# Reading an antibody interface with RsfS

The target is the ribosomal silencing factor RsfS from the PVC group of bacteria.

Target sequence: MAIQPEQIAREAAAALDAKQAEDIRIYDVRGVSNLTDVTIVATGTSGPHLKALISEVQRRMKDLGVASYRTSGTPDSGWVVVDYVHVVVHVFSPEARDYYAIEKLWATATVIPLPQF

Starting antibody Fv, numbered sequentially along each chain: VH: EVQLVESGAEVKKPGSSVKVSCKASGGSFSSSVFSWVRQAPGQGLEWMGRINLFLDTTRYAQKFQGRVTITADESTSTAYMELSSLRSEDTAVYYCARGVRLSGGNIPAYWGQGTTVTVSS VL: QSALTQPASVSGSLGQSVTISCTGTSSDVGRYNTVSWYQQHPGKAPNLMIYDSYRFSGVSNRFSGSKSGNTASLTISGLQAEDEADYYCSSRAILNGLVFGGGTKLTVL

Computed backbone of the complex, before any changes:
């Protein structure tokens, strides 16, 4: 069976939680965005923290056999995106998350409950 | 079970410092996040800062930057908050709170009994 | 830094429901931070009741939380005498990491 976007998203969220990300949210953006099915957003408190968050997500996705198609941004910029096609992971510094406010694009999206970790 | 026991009440003069301790038991100390929150008489809760022992970082509320220092001693499982240059408006109950990972973040969940600090001349 | 605004007091009769509001800017409440709710009885430490829309362990299902736009709400149904307390919302802010609302005194009539 193909791994569903929701399972990919839950595993990515677990990775972020294990590395102490703040304010992890999962959005079902089907019918709201043409770009992907599920988005995840989380906050890290420093460049090294953002790097650790992304590295752990990538490690767990590799273990699941889910390859990223693109990584954009840098930890030093305060915004890193890892694109798994049907799931896109965003990690932000607090300032970048507030400034870019991309979650406004998903105001009508369903928030998927986080799993118990 | 998670328990936090704070040090005893203190009476201080203006201009001095106070250091409050918070002895933690239960759970893993070295992976914990501790917040300090104060409450002046008849007033609301005010977050002062936190120490994240997993990340080895501290963060202070802007109001207290430069006057507050939050530390921890892993060998005694004790967190500390030191507030310097005390004024009468620093009279408050000082709480430590241990965070848990909930809803995608660290949320203060387990609280000490509070330490009353009175600043008077 | 944004302040979280709560009514100073609310009241309700035994057995009825009451709702306490917590309003901030959209960057403080609507998008970035989980809103949490704390109950505090006189002379006692705060107790975590609600985080986001979930009840903390051991909290009665009479307590529920929700958020719409910049406003989070704590609803207490089937009011009991022991619900009389101060209630604080909490959210994250960029510069301070965490902020509390001013608190709401609930009186049970």
């Amino acid at each position: 069976m193909a791994i569903q976007p929701e399972q990919i998203a839950r595993e990515a969220a677990a990775a972020l939680d294990a590395k102490q990300a703040e304010d992890i949210r999962i959005y079902d953006v089907r019918g709201v965005s043409n770009l992907t099915d599920v988005t995840i957003v989380a906050t890290g408190t420093s460049g090294p923290h953002l790097k650790a968050l992304i590295s752990e997500v990538q490690r767990r996705m590799k273990d699941l056999g889910v390859a990223s198609y693109r990584t954009s941004g840098t930890p030093d910029s305060g915004w890193v995106v890892v694109d798994y096609v049907h799931v896109v992971v965003h990690v932000f510094s607090p300032e970048a998350r507030d400034y870019y406010a991309i979650e406004k694009l998903w105001a009508t999206a369903t928030v998927i409950p986080l799993p118990q970790f | 079970e998670v328990q936090l026991v704070e040090s005893g009440a203190e009476v201080k003069k203006p201009g001095s410092s106070v250091k409050v301790s918070c002895k933690a038991s239960g759970g893993s100390f070295s992976s914990s996040v501790f917040s300090w929150v104060r409450q002046a008489p008849g007033q609301g809760l005010e977050w002062m800062g936190r120490i994240n022992l997993f990340l080895d970082t501290t963060r202070y509320a802007q109001k207290f930057q430069g006057r507050v220092t939050i530390t921890a001693d892993e060998s005694t499982s004790t967190a500390y908050m030191e507030l310097s240059s005390l004024r009468s408006e620093d009279t408050a109950v000082y709480y430590c709170a241990r965070g848990v990972r909930l809803s995608g973040g660290n949320i203060p969940a387990y609280w000490g009994q509070g330490t009353t600090v009175t600043v008077s001349s | 830094q944004s302040a979280l605004t709560q009514p100073a007091s609310v009241s309700g009769s035994l057995g009825q429901s009451v709702t306490i509001s917590c309003t901030g800017t959209s960057s403080d409440v609507g998008r970035y931070n989980t809103v949490s709710w704390y109950q505090q009885h006189p002379g006692k430490a705060p107790n975590l009741m609600i985080y986001d829309s979930y009840r903390f362990s051991g909290v009665s299902n009479r307590f529920s939380g929700s958020k719409s736009g910049n406003t989070a709400s704590l609803t207490i149904s089937g009011l009991q005498a022991e619900d009389e307390a101060d209630y604080y919302c909490s959210s994250r802010a960029i510069l301070n990491g965490l902020v509390f609302g001013g608190g709401t005194k609930l009186t049970v009539l």

All structures and binding effects here, however plausible, are computed predictions rather than measurements.

## CDR-H2 and CDR-H3

Problem. What follows from changing L to I at position 55 of VH, in CDR-H2?

Solution. The mutant ranks far lower, so the starting design remains the incumbent. VH L55 rests against target Q20 and H49. With isoleucine the complex cannot be modelled reliably, leaving no new contacts to explain the drop.

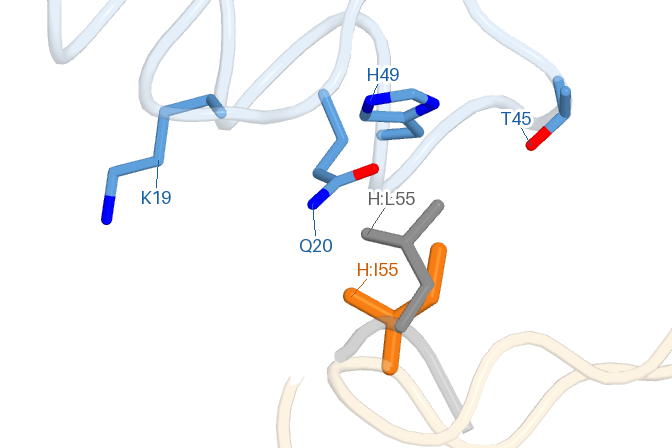
VH L to I at position 55, overlaid on the earlier pose, with the old side chain gray, the new one orange, and target K19, Q20, T45 and H49 blue. Only one of the repeated predictions is pictured each time, with dashes for its possible hydrogen bonds; some don't hold up in repeat predictions, and the text doesn't count them.

Problem. How does R to G at position 101 of VH, in CDR-H3, fare?

Solution. Predicted affinity is far lower, and arginine stays. VH R101 forms salt bridges with target D17 and E22, lies against Q20 and hydrogen-bonds to the A21 backbone. Glycine has no side chain to do this work, and no dependable binding mode emerges.

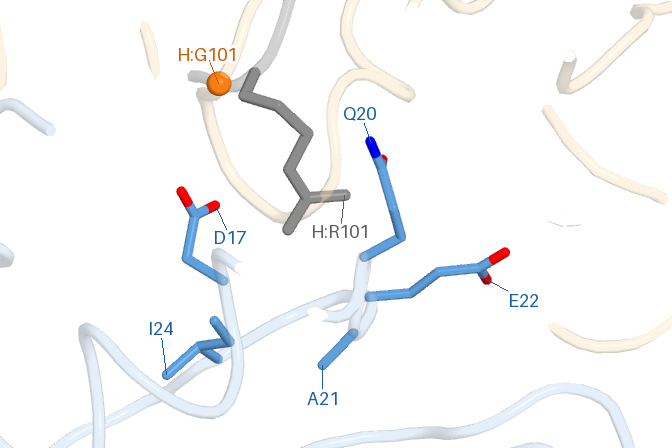
VH R to G at position 101, with target D17, Q20, A21 and E22.

Problem. What about G to R at position 105 of VH, in the same loop?

Solution. This mutant ranks higher and becomes the incumbent. Glycine only grazes target A21, E22 and D23, whereas arginine packs against D23 and pairs with its negative charge, a possible source of the gain. The VH S31 backbone also acquires a hydrogen bond to target Q20.

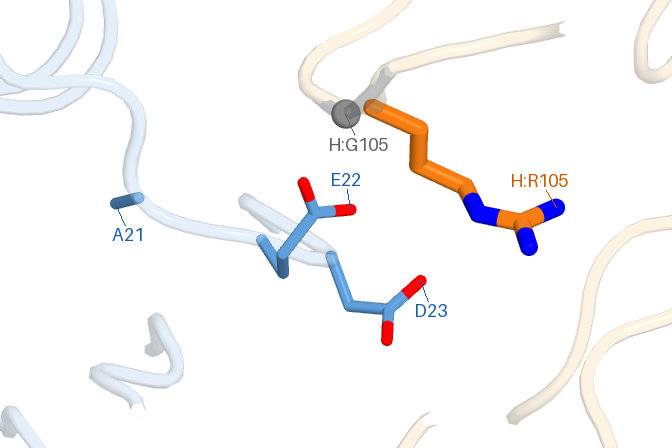
VH G to R at position 105, with target A21, E22 and D23.

Problem. Where does R to T at position 101 of VH rank?

Solution. It ranks far lower and is dropped. No trustworthy pose is found, but threonine, short and neutral, presumably cannot replace arginine's links to target D17 and E22.

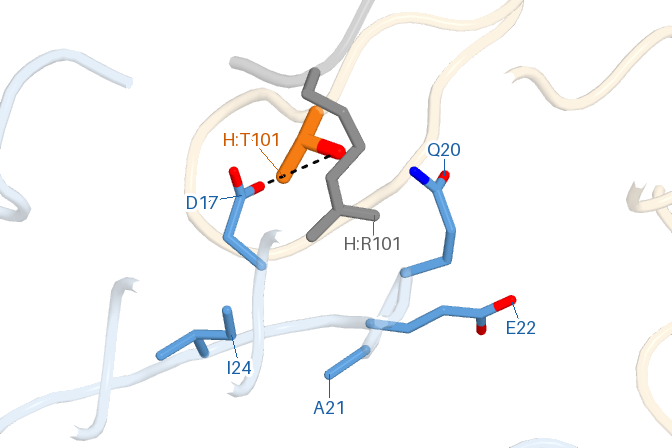
VH R to T at position 101, with target D17, Q20, A21 and E22.

Problem. What does N to Y at position 52 of VH, in CDR-H2, do?

Solution. It gives a better predicted binder, the new incumbent. Asparagine hydrogen-bonds to target Q20; tyrosine instead bonds to E22 and packs against E22 and T45. A ring with a polar tip seems to suit this polar loop. VH R59 also gains packing with target P94 and a salt bridge to E95, although VH F54 loses target K19 and VH R101 loses its bridge to target E22.

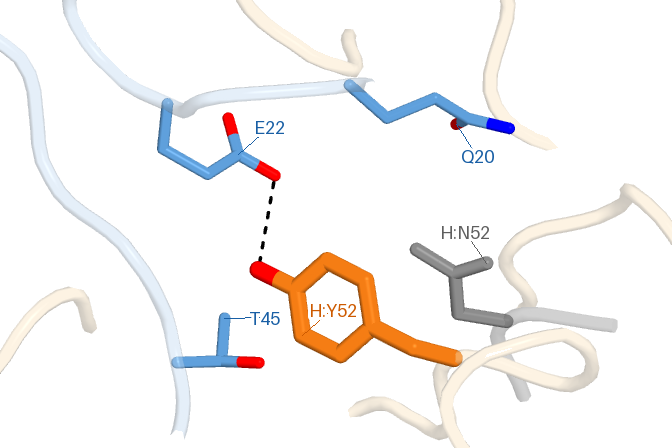
VH N to Y at position 52, with target Q20, E22 and T45.

Problem. How does R to Y at position 101 of VH compare?

Solution. The change is predicted to be very harmful and is not kept. Tyrosine lies against target D17, Q20 and A21 and retains the bond to the A21 backbone, but the D17 salt bridge and the bond to the Q20 backbone disappear. VH S31, VH R105 and VL R92 lose contacts too. Bulk apparently cannot stand in for arginine's charge and hydrogen-bond donors.

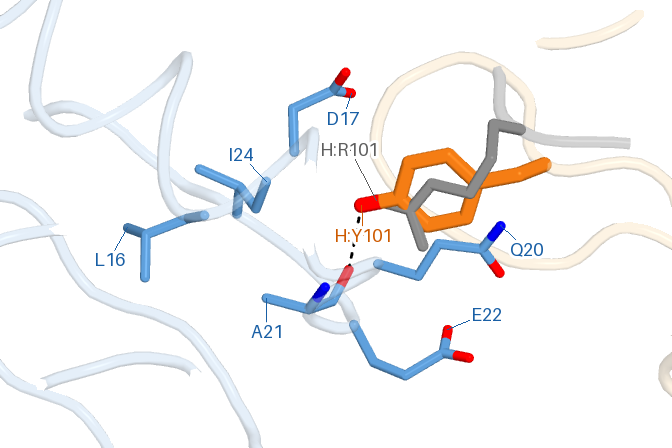
VH R to Y at position 101, with target D17, Q20, A21 and E22.

## CDR-L3, CDR-H1 and CDR-H2

Problem. What is the effect of R to N at position 92 of VL, in CDR-L3?

Solution. Predicted affinity is lower, so the incumbent stands. Arginine forms salt bridges with target E22 and D23. Asparagine still packs against D23 and hydrogen-bonds to it, but a neutral amide is probably a poorer match for this acidic pair. New packing by VL Y32, I94 and L95 does not make up the difference.

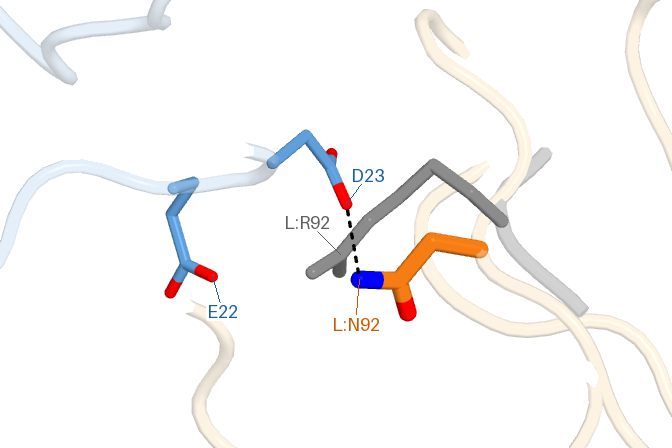
VL R to N at position 92, with target E22 and D23.

Problem. What comes of Y to V at position 52 of VH?

Solution. The mutant is a much poorer predicted binder, and tyrosine stays. Its placement on the target is uncertain, but valine lacks both the hydroxyl that bonds to target E22 and the ring that spans E22 and T45.

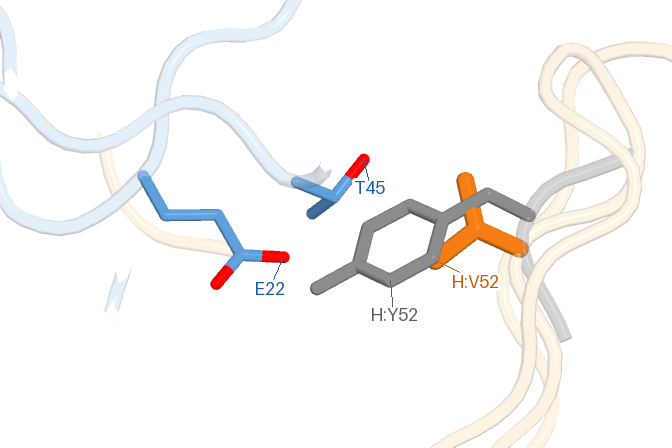
VH Y to V at position 52, with target E22 and T45.

Problem. How does F to M at position 54 of VH, in CDR-H2, fare?

Solution. It is predicted to be harmless, though the incumbent is retained. Phenylalanine packs against target Q20, and methionine against both K19 and Q20. Either hydrophobic side chain seems able to cover this patch.

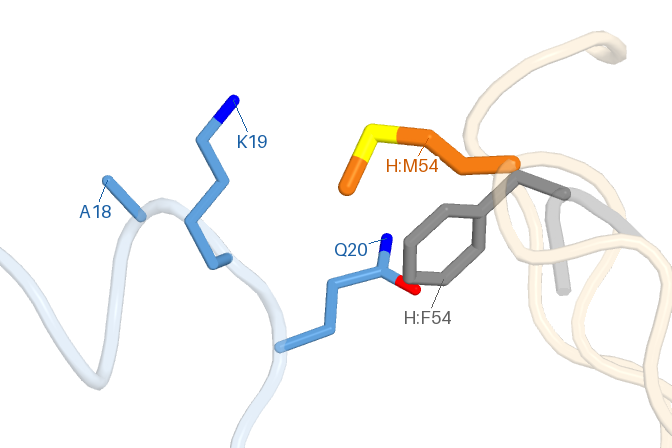
VH F to M at position 54, with target A18, K19 and Q20.

Problem. Where does N to R at position 96 of VL, in CDR-L3, rank?

Solution. It ranks lower and is set aside. Asparagine sits against target E22 and P94, while arginine finds no lasting partner. The VL L95 backbone also loses its hydrogen bond to target D98. A positive charge near an acidic residue does not guarantee a salt bridge.

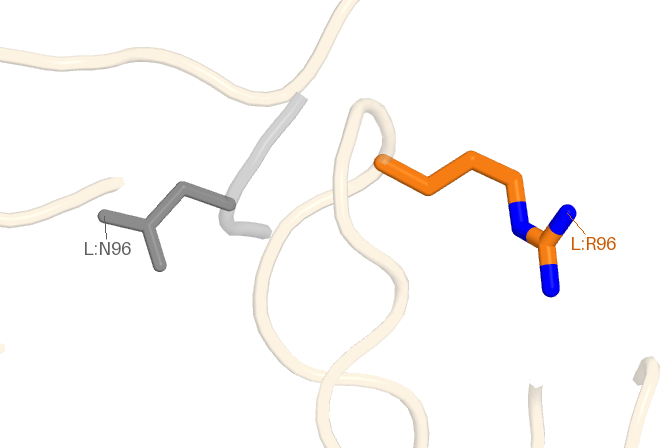
VL N to R at position 96, with the old binder overlaid on the new pose and no target residue near enough to draw.

Problem. What does S to N at position 31 of VH, in CDR-H1, do?

Solution. Predicted affinity is about the same, and serine stays. Both residues hydrogen-bond to target Q20 through their own backbone, which likely explains why the swap matters little.

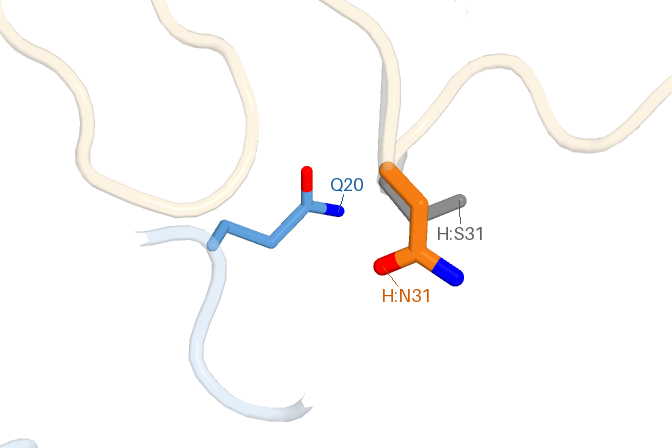
VH S to N at position 31, with target Q20.

Problem. What about Y to R at position 52 of VH?

Solution. This mutant ranks far lower and is discarded. Arginine could in principle pair with target E22, yet no convincing complex results. The position may depend more on tyrosine's shape than on charge.

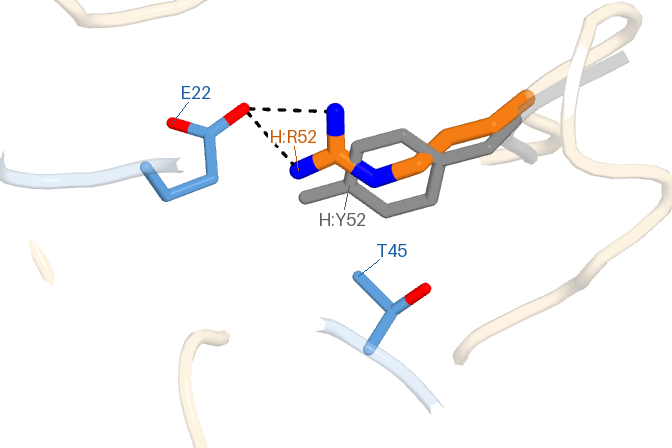
VH Y to R at position 52, with target E22 and T45.

Problem. How does L to I at position 55 of VH fare in the present incumbent?

Solution. Here it is predicted to be helpful and is carried forward. Leucine now touches only target H49, while isoleucine reaches both P48 and H49 in that helix. VH F54 regains target K19, and VH T57 gains packing with target T45 and a hydrogen bond to S46. The same change ranks far lower without VH Y52 and R105. Nearby VH Y52 may position the loop to accept isoleucine's branching, but no mutant separates the two.

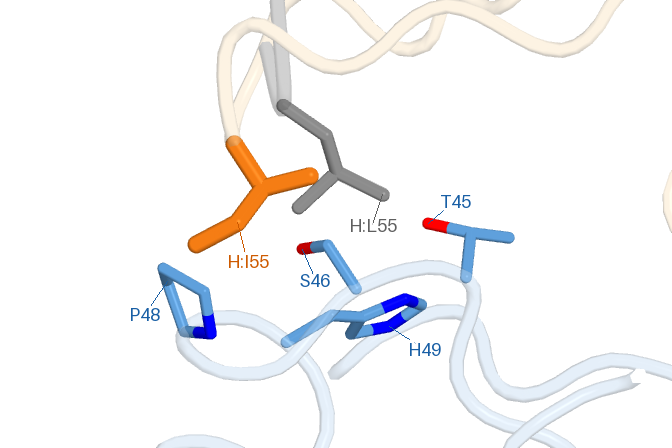
VH L to I at position 55, with target T45, S46, P48 and H49.

Problem. What follows from N to T at position 96 of VL?

Solution. The result is a poorer predicted binder, so asparagine stays. Like arginine, threonine fails to hold target E22 and P94, and the bond from VL L95 to target D98 again vanishes. With both a long and a short replacement ranking lower, asparagine's particular fit probably matters.

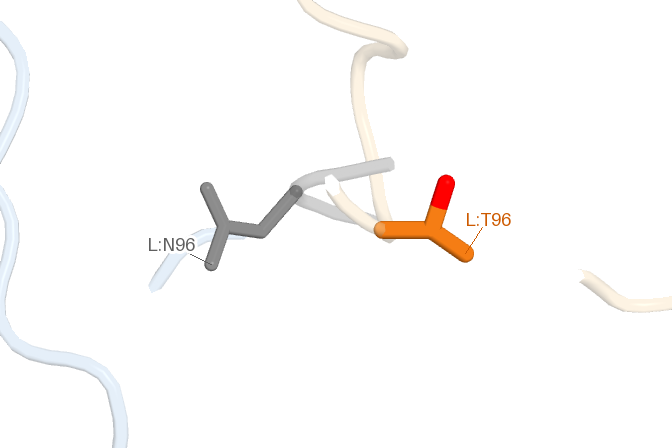
VL N to T at position 96, with the old binder overlaid on the new pose and no target residue within drawing range.

## CDR-L1 and CDR-H3

Problem. How does R to M at position 31 of VL, in CDR-L1, compare?

Solution. It ranks about level, and the incumbent stands. Arginine bonds through its backbone to target R25, hydrogen-bonds to the W106 and A109 backbones, and touches A107. Methionine instead lies against target E103 and K104. VL Y32 gains packing with target R25, while VH R105 loses its salt bridge. New packing may offset the lost polar contacts.

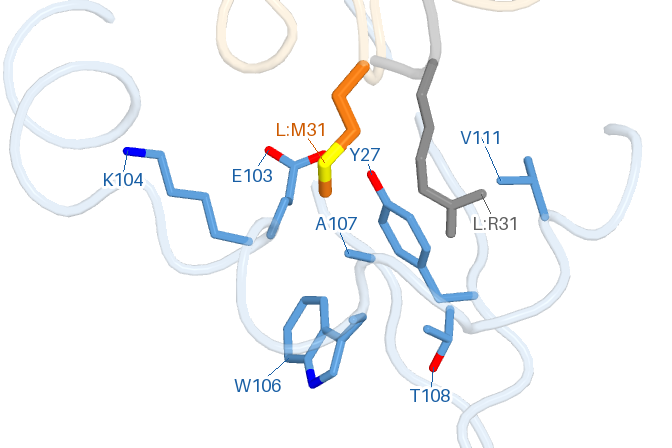
VL R to M at position 31, with target E103, K104, W106 and A107.

Problem. What is the effect of N to Q at position 106 of VH, in CDR-H3?

Solution. Predicted affinity is far lower, and the change is dropped. Asparagine hydrogen-bonds to target E22 through both backbone and side chain. Glutamine keeps the backbone bond and packs against E22, but its longer side chain bonds to target Q20, and VH F54 loses target K19. These modest shifts do not readily explain so large a fall.

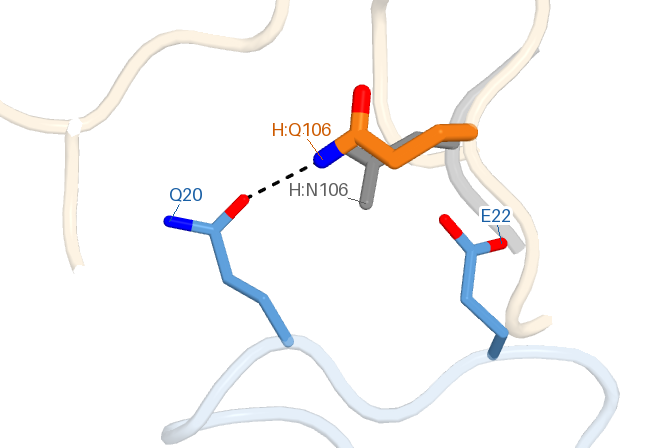
VH N to Q at position 106, with target Q20 and E22.

Problem. What comes of Y to S at position 32 of VL, in CDR-L1?

Solution. The change is predicted to be harmless but is not adopted. Tyrosine packs against target E103 and bonds to its backbone, whereas serine merely brushes D23 and R25. VL R31 loses target W106 and A107, and VH R105 loses its salt bridge. The contacts leave unexplained why these losses cost so little.

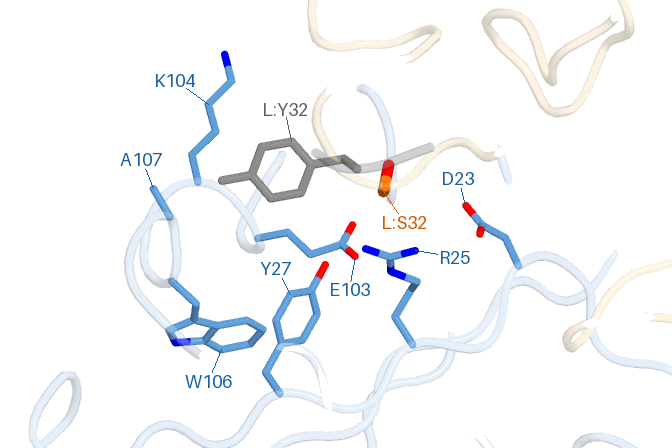
VL Y to S at position 32, with target D23, R25, E103, W106 and A107.

## The whole interface

The best design carries three VH changes: G to R at position 105, N to Y at position 52 and L to I at position 55. It ranks far higher than the start, and its interface is predicted with confidence.

Final sequence: VH: EVQLVESGAEVKKPGSSVKVSCKASGGSFSSSVFSWVRQAPGQGLEWMGRIYLFIDTTRYAQKFQGRVTITADESTSTAYMELSSLRSEDTAVYYCARGVRLSGRNIPAYWGQGTTVTVSS VL: QSALTQPASVSGSLGQSVTISCTGTSSDVGRYNTVSWYQQHPGKAPNLMIYDSYRFSGVSNRFSGSKSGNTASLTISGLQAEDEADYYCSSRAILNGLVFGGGTKLTVL

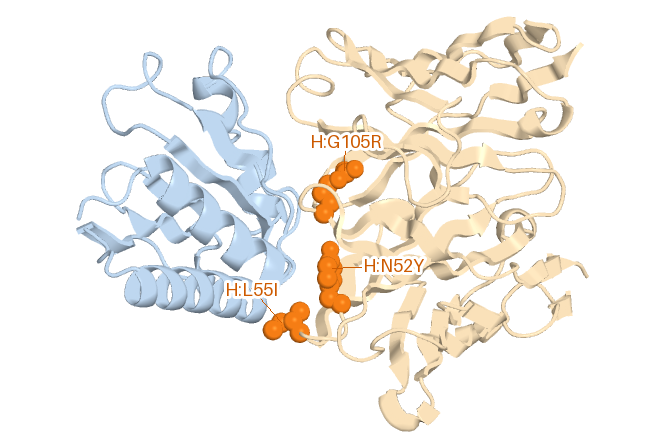
The final complex, with the target pale blue, the binder pale orange and the side chains that differ from the start as orange spheres.

The predictions favor a binder that meets the acidic target stretch from D17 to I24 with well-placed positive charges and hydrogen bonds. That means arginine at VH 101 for target D17, arginines at VH 105 and VL 92 for target D23, and asparagine at VH 106 for target E22. In CDR-H2 they favor tyrosine at VH 52 against target E22 and T45 and, with VH Y52 and R105 present, isoleucine at VH 55 against target P48 and H49. Asparagine at VL 96 is preferred beside target E22 and P94.

VH 31, VH 54, VL 31 and VL 32 each tolerate the one replacement tried. The changes the predictions argue against are glycine, threonine or tyrosine at VH 101, valine or arginine at VH 52, glutamine at VH 106 and, less strongly, asparagine at VL 92 and arginine or threonine at VL 96.